# Tuning a nanobody against a Pseudomonas DUF1311 protein

The target is a DUF1311 domain-containing protein from the Pseudomonas aeruginosa group. Its site is mostly helical, running from Asp26 to His50, with a neighbouring loop around Trp117.

Target sequence: MRRLFGLLFLCATANAAEPTFIQKLDGLAAQCAVDGSRKYTEAELALRDHGESSKQYKAALGDAYTAASSCVQVSLPKGRDALRSEALKSPNLKERLADAYAAWVGYMDWLKTPHSWADDGAQKSAYETARNRLQAEIDIQ

Starting nanobody: QVQLVESGGGLVQAGGSLRLSCAASGFTISSYIIYWYRQAPGKEREWVAAIQPEVGYTEYADSVKGRFTISRDNAKNTVYLQMNSLKPEDTAVYYCYVYYDRGYWGQGTQVTVSA

Folding the sequences together gives this model.
Amino acid sequence: MRRLFGLLFLCATANAAEPTFIQKLDGLAAQCAVDGSRKYTEAELALRDHGESSKQYKAALGDAYTAASSCVQVSLPKGRDALRSEALKSPNLKERLADAYAAWVGYMDWLKTPHSWADDGAQKSAYETARNRLQAEIDIQ
Amino acid sequence: QVQLVESGGGLVQAGGSLRLSCAASGFTISSYIIYWYRQAPGKEREWVAAIQPEVGYTEYADSVKGRFTISRDNAKNTVYLQMNSLKPEDTAVYYCYVYYDRGYWGQGTQVTVSA
């Protein structure tokens, strides 16, 4: 299985594998975590450089919240469509697919505001648990 | 305590390559997004690349796509930035950054690209 994230080597493969359902959900969550956290970093720079009361900090912080929520809003339908498609292909996995998707939605809901990684244990852990159960079911097929 | 230490900067001719390292301590990089930023003289600090180490997701600023590659070695708790086809416009102090419980910056490493 080949995984290509963030860097596409077109000359290396003409036969790049379609991402799995788990890879699609993981990729969407990773993108939103990166987008939100990057903008929050820019807000921290504005705080350091201009102060807590500055328009620069307030604007940068607003941008971080907008980026995080917009990424999740755009990504949720893509995850739902991936669920529908995968459930049609693998009806015997429907319950595990739905469980992983539901946990993923909870994790995405958490990601729609900027957070430190130290605070994300419950929702991320619930998704990882459901994802790992799904992978185990796939592996015994 | 969380620390990030960059190394590998230097002087290089345009078209050349450098590999930067960001050695992390006080936390495990496999669970956190690690970023590279840079700051040229008289400019604001700007984002360059990010890696989500667990799932391998990477993203790049448009100005460096296809030339720079971010990677990691979890056993060494280190993130790398491979910089190819360097241009004078890439001259900057390069910083790694993590948001752990708050933001942590490294001290930076100078990259200078001569024409």

Residues are numbered sequentially along each chain, not by an antibody scheme. Every structure here, and every rise, fall or standstill in affinity, is computed rather than measured. Each candidate changes the parent sequence, the best nanobody so far.

## Lys32, Trp35, Gly52 and Ile99

What happens with lysine in place of Tyr32, tryptophan for Tyr35, glycine for Gln52 and isoleucine for Tyr99? Tyr32 has no steady partner, while the others touch the target's Arg38, Ala30 and Ser116, respectively.

Predicted affinity drops sharply. No reliable pose emerges, and no single change can be blamed.

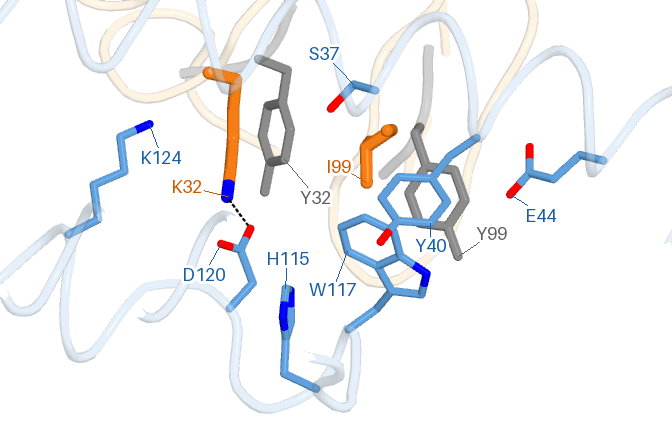
Ile99 and Lys32 near target Tyr40, Trp117 and Asp120, with old side chains gray, new ones orange and target residues blue. Only one of the repeated predictions is pictured each time, with dashes for its possible hydrogen bonds; the description keeps to bonds found in a majority of the models.

## Arg32 and Ser103

How about arginine in place of Tyr32 in CDR1 and serine in place of Gly103 in CDR3? Neither old residue holds a steady contact.

The pair is expected to enhance affinity and becomes the parent sequence. Arg32 rests against target Trp117, and Ser103 hydrogen-bonds to target Glu44. Either new contact could explain the gain.

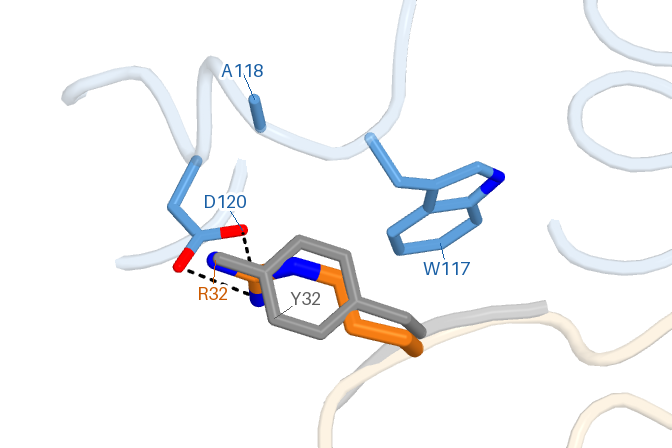
Arg32 with target Trp117, Ala118 and Asp120.

## His52

Can histidine stand in place of Gln52, the CDR2 residue lying against target Ala30?

It is expected to reduce affinity greatly. The complex has no dependable pose, so the contacts offer no explanation.

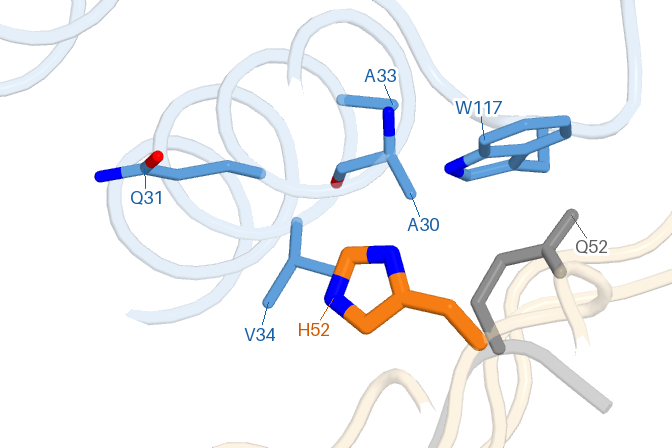
His52 overlaid on the parent's pose, near target Ala30, Val34 and Trp117.

## Met34, His52, Ser54 and Gly101

What if histidine in place of Gln52 comes with methionine for Ile34, serine for Glu54 and glycine for Asp101? Gln52 meets target Ala30, Ile34 has no steady contact, and Asp101 grazes target Ala118. Glu54 forms a salt bridge with target Arg131 but sits near the like-charged Glu128.

Modelled affinity rises, and all four changes are carried forward. His52 keeps the Ala30 contact, while the other three have no steady partner. Shedding two negative charges near acidic target residues may help. Evidently, histidine's effect depends on its company.

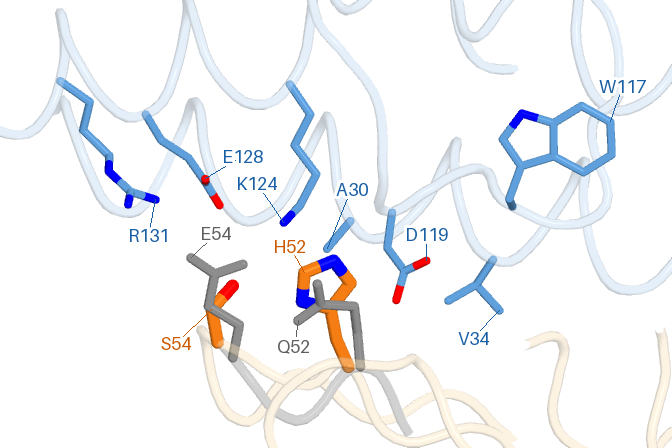
His52 and Ser54 with target Ala30, Glu128 and Arg131.

## Lys33

What does lysine do in place of Ile33, which nestles against target Ala33 and Val34?

A large loss of affinity is predicted, with no trustworthy pose. These small hydrophobic partners probably cannot compensate for burying a charge.

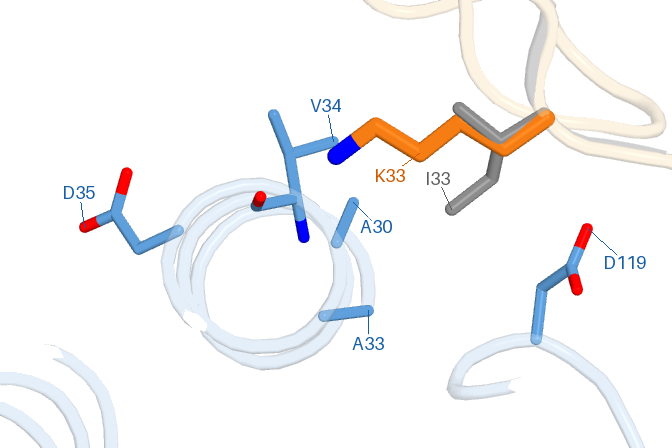
Lys33 overlaid on the parent's pose, near target Ala33 and Val34.

## Gly31, Arg57, Thr97 and Lys99

How does the nanobody fare with glycine in place of Ser31, arginine for Tyr57, threonine for Tyr97 and lysine for Tyr99? Ser31 has no steady contact. Tyr57 covers target Ala30 and Gln31, Tyr97 hydrogen-bonds to Thr41, and Tyr99 touches Ser116.

The set is expected to reduce affinity severely and yields no convincing pose. Losing three contacting rings at once is a plausible cause.

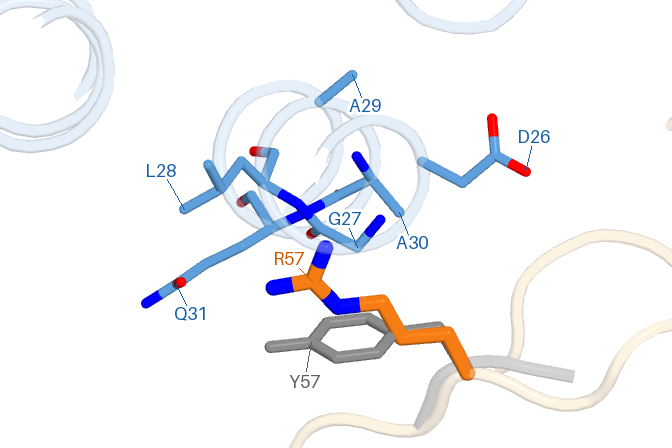
Arg57 overlaid on the parent's pose, near target Asp26, Ala30 and Gln31.

## Arg53 and Pro54

What comes of arginine in place of Pro53 and proline in place of Ser54, two CDR2 residues without steady target contacts?

Expected affinity stays about level, so the parent sequence stands. In a different pose, Arg53 forms salt bridges with target Asp120 and Glu128 but also approaches the positive Lys124, which may offset them. Pro54 finds no partner.

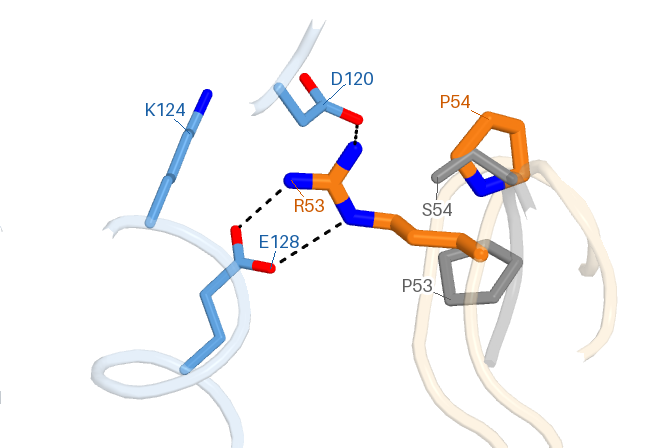
Arg53 and Pro54 near target Asp120, Lys124 and Glu128, with the old binder overlaid on the new pose.

## Leu33, Pro97, Trp99 and Ile103

What about leucine in place of Ile33, proline for Tyr97, tryptophan for Tyr99 and isoleucine for Ser103? In order, the old residues meet target Ala33 and Val34, hydrogen-bond to Thr41, touch Ser116 and brush Glu44.

Little change in affinity is predicted, and the candidate is set aside. As the pose shifts, Leu33 keeps both contacts and adds target Trp117. Pro97 loses target Thr41, but Ile103 leans on that residue and Trp99 hydrogen-bonds to it while spreading over Tyr40, Glu44 and Ser116. The two may be filling in for Tyr97.

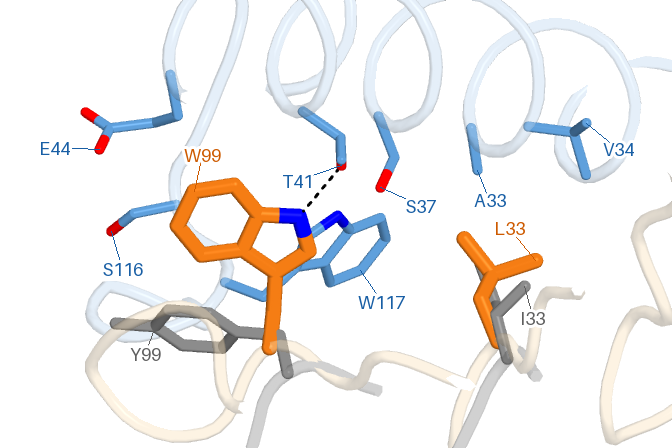
Trp99 and Leu33 with target Ala33, Val34, Thr41 and Trp117.

## His32 and Ser35

What follows from histidine in place of Arg32 and serine in place of Tyr35? Arg32 now only skims target Asp120, and Tyr35 lies against Arg38.

The pair is expected to reduce affinity. The pose shifts, neither new residue holds a contact, and the nanobody's Tyr99 leaves target Ser116. Serine is probably too short to replace the ring.

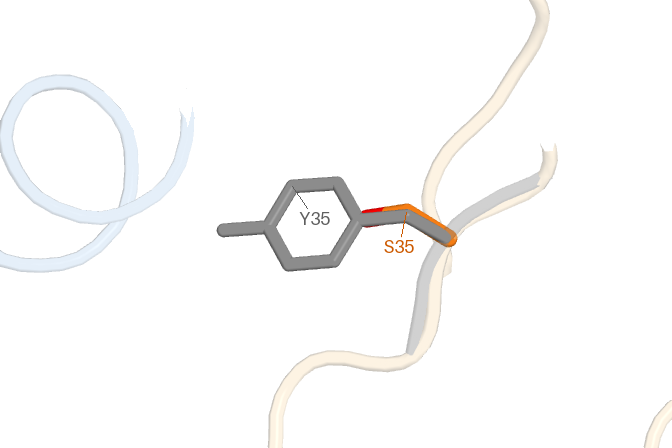
Ser35, with the old binder overlaid on the new pose and no target residue close enough to draw.

## Ile99

What does isoleucine in place of Tyr99 do alone? This CDR3 tyrosine rests on target Ser116.

Predicted affinity improves, giving a new parent sequence. In a shifted pose, Ile99 fits against target Trp117 and Ala118. The nanobody's Tyr35 gains a hydrogen bond to target Ser37, and Gly101 makes a backbone-to-backbone one with Ala118. The compact side chain may let CDR3 settle against the target loop, a benefit unseen in the first candidate's mixture.

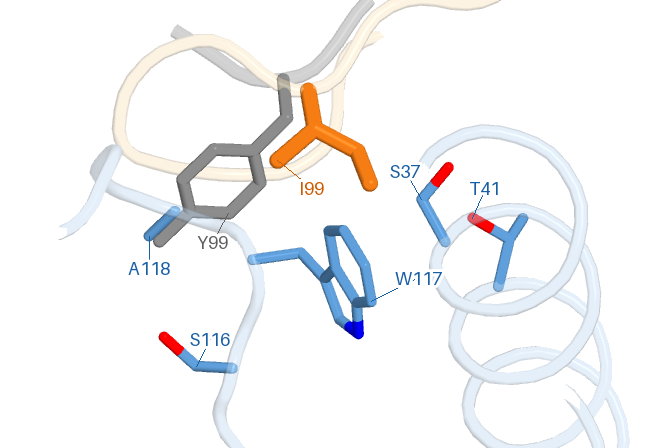
Ile99 with target Ser116, Trp117 and Ala118.

## Thr31, Glu54, Phe57 and Tyr99

Where do threonine in place of Ser31, glutamate for Ser54, phenylalanine for Tyr57 and tyrosine for Ile99 lead? The serines lack steady contacts. Tyr57 spans target Ala30, Gln31 and Val34, and Ile99 meets Trp117 and Ala118.

Computed affinity falls steeply. The nanobody docks differently, with Tyr99 at target Ile22, Asp26, Arg131, Asn132 and Gln135, and the other three unengaged. Tyr99 was tolerated earlier, so it is unlikely to be the whole cause.

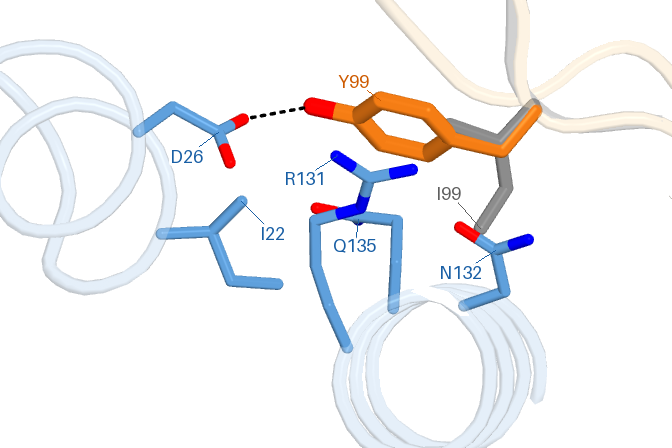
Tyr99 with target Ile22, Asp26 and Arg131, with the old binder overlaid on the new pose.

## Ile32, Pro33, Val50 and Pro55

What is the effect of isoleucine in place of Arg32, proline for Ile33, valine for Ala50 and proline for Val55? Arg32 now forms a salt bridge with target Asp120. Ile33 contacts target Ala33 and Val34, Ala50 grazes Val34, and Val55 touches Asp26.

They are expected to reduce affinity heavily, and no credible pose remains. Two prolines could distort the binding loops, though the changes cannot be separated.

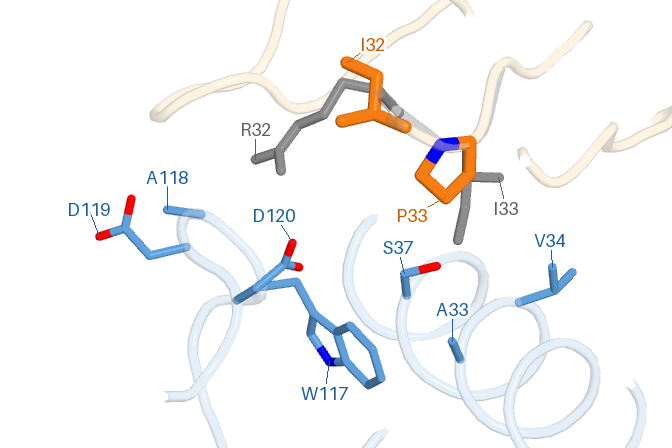
Pro33 and Ile32 overlaid on the parent's pose, near target Ala33, Val34 and Asp120.

## His32 and Asn59

How do histidine in place of Arg32 and asparagine in place of Glu59 compare with the parent sequence? Arg32 pairs with target Asp120, while Glu59 sits near the like-charged Asp35.

Affinity is predicted to hold roughly steady, and neither change is kept. The nanobody's Asn59 and Tyr57 both hydrogen-bond to target Asp35, but the salt bridge and Gly101's backbone bond disappear. Gains and losses seem to cancel.

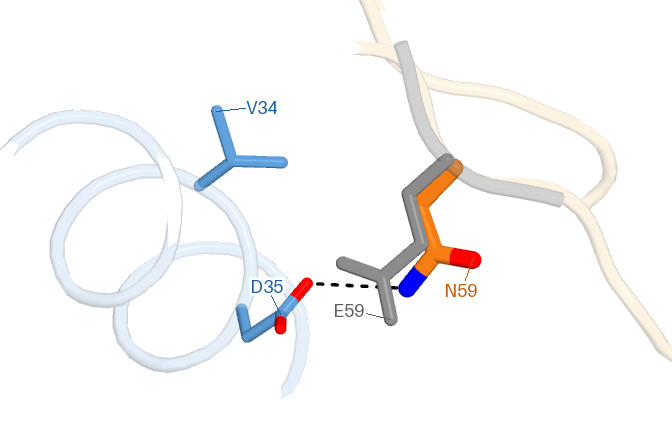
Asn59 with target Val34 and Asp35.

## Gln55, Met57, Gln99 and Trp101

What results from glutamine in place of Val55, methionine for Tyr57, glutamine for Ile99 and tryptophan for Gly101? The first two old residues line the target helix between Asp26 and Val34. Ile99 touches target Trp117 and Ala118, and Gly101 bonds to Ala118's backbone.

Expected affinity plunges, leaving the pose uncertain. Disturbing the helix and loop contacts together may be too much.

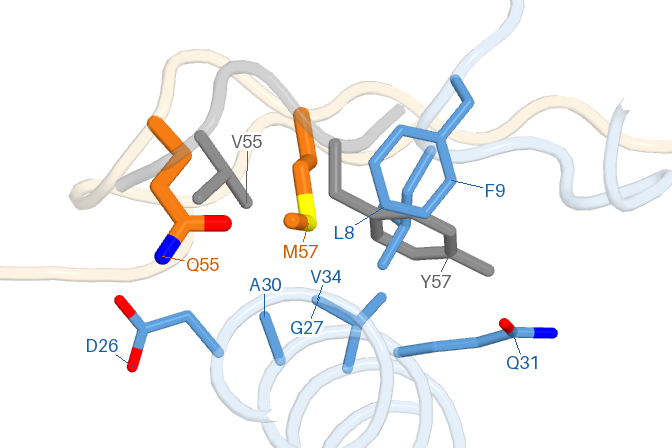
Met57 and Gln55 with target Asp26, Ala30, Gln31 and Val34.

## Asn57 and Phe97

What about asparagine in place of Tyr57 and phenylalanine in place of Tyr97? Tyr57 covers target Ala30, Gln31 and Val34, and Tyr97 hydrogen-bonds to Thr41.

Here the prediction is much weaker binding, without a reliable pose. Asparagine offers less surface, and phenylalanine lacks the bonding hydroxyl. Either could matter.

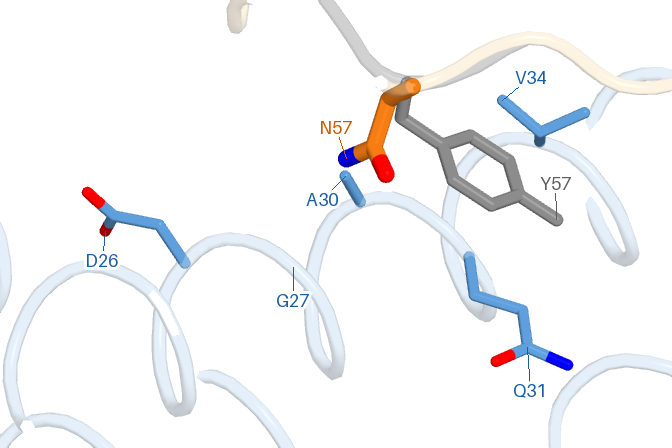
Asn57 overlaid on the parent's pose, near target Ala30, Gln31 and Val34.

## Val53

Does valine in place of Pro53 matter, given that this proline has no steady target contact?

It is expected to enhance affinity and is kept. Val53 has no partner either, but the nanobody's Val55 gains target Ala30 and Ile99 gains Tyr40. Removing proline's constraint may let CDR2 seat better.

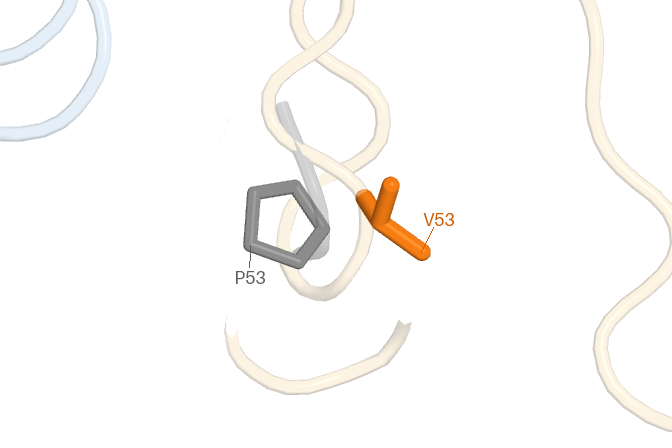
Val53, with no target residue close enough to draw.

## The resulting nanobody

The Val53 candidate is the best overall, with a confidently modelled interface and far higher predicted affinity than the start. It carries Arg32, Met34, His52, Val53, Ser54, Ile99, Gly101 and Ser103.

Final sequence: QVQLVESGGGLVQAGGSLRLSCAASGFTISSRIMYWYRQAPGKEREWVAAIHVSVGYTEYADSVKGRFTISRDNAKNTVYLQMNSLKPEDTAVYYCYVIYGRSYWGQGTQVTVSA

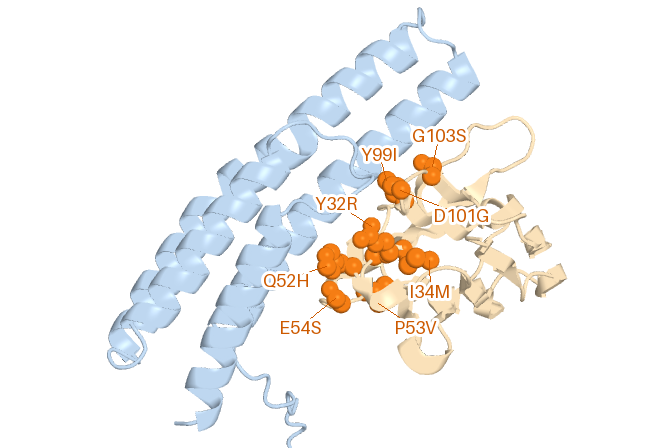
The final complex, with the target pale blue, the nanobody pale orange and changed side chains as orange spheres.

## What this target wants

Along the helical face, the predictions favor hydrophobic and aromatic cover. That means an aliphatic residue at nanobody position 33 for target Ala33 and Val34, with Val55 and Tyr57 around target Ala30. The nanobody's Tyr35 and Trp47 flank target Arg38, and its Tyr37 and Trp105 cover target Thr41 and Leu45. Tyr97 supplies a hydrogen bond to target Thr41, and Ser103 one to target Glu44.

At the target loop, they favor the nanobody's Ile99 against Trp117, Gly101 beside the Ala118 backbone and Arg32 opposite Asp120. Behind the interface, valine is preferred to proline at nanobody position 53.

They argue against lysine at nanobody position 33, and suggest caution in shrinking Tyr35 or leaving target Thr41 without a hydrogen-bond partner. Every candidate replacing Tyr57 has much lower predicted affinity, though none changes it alone.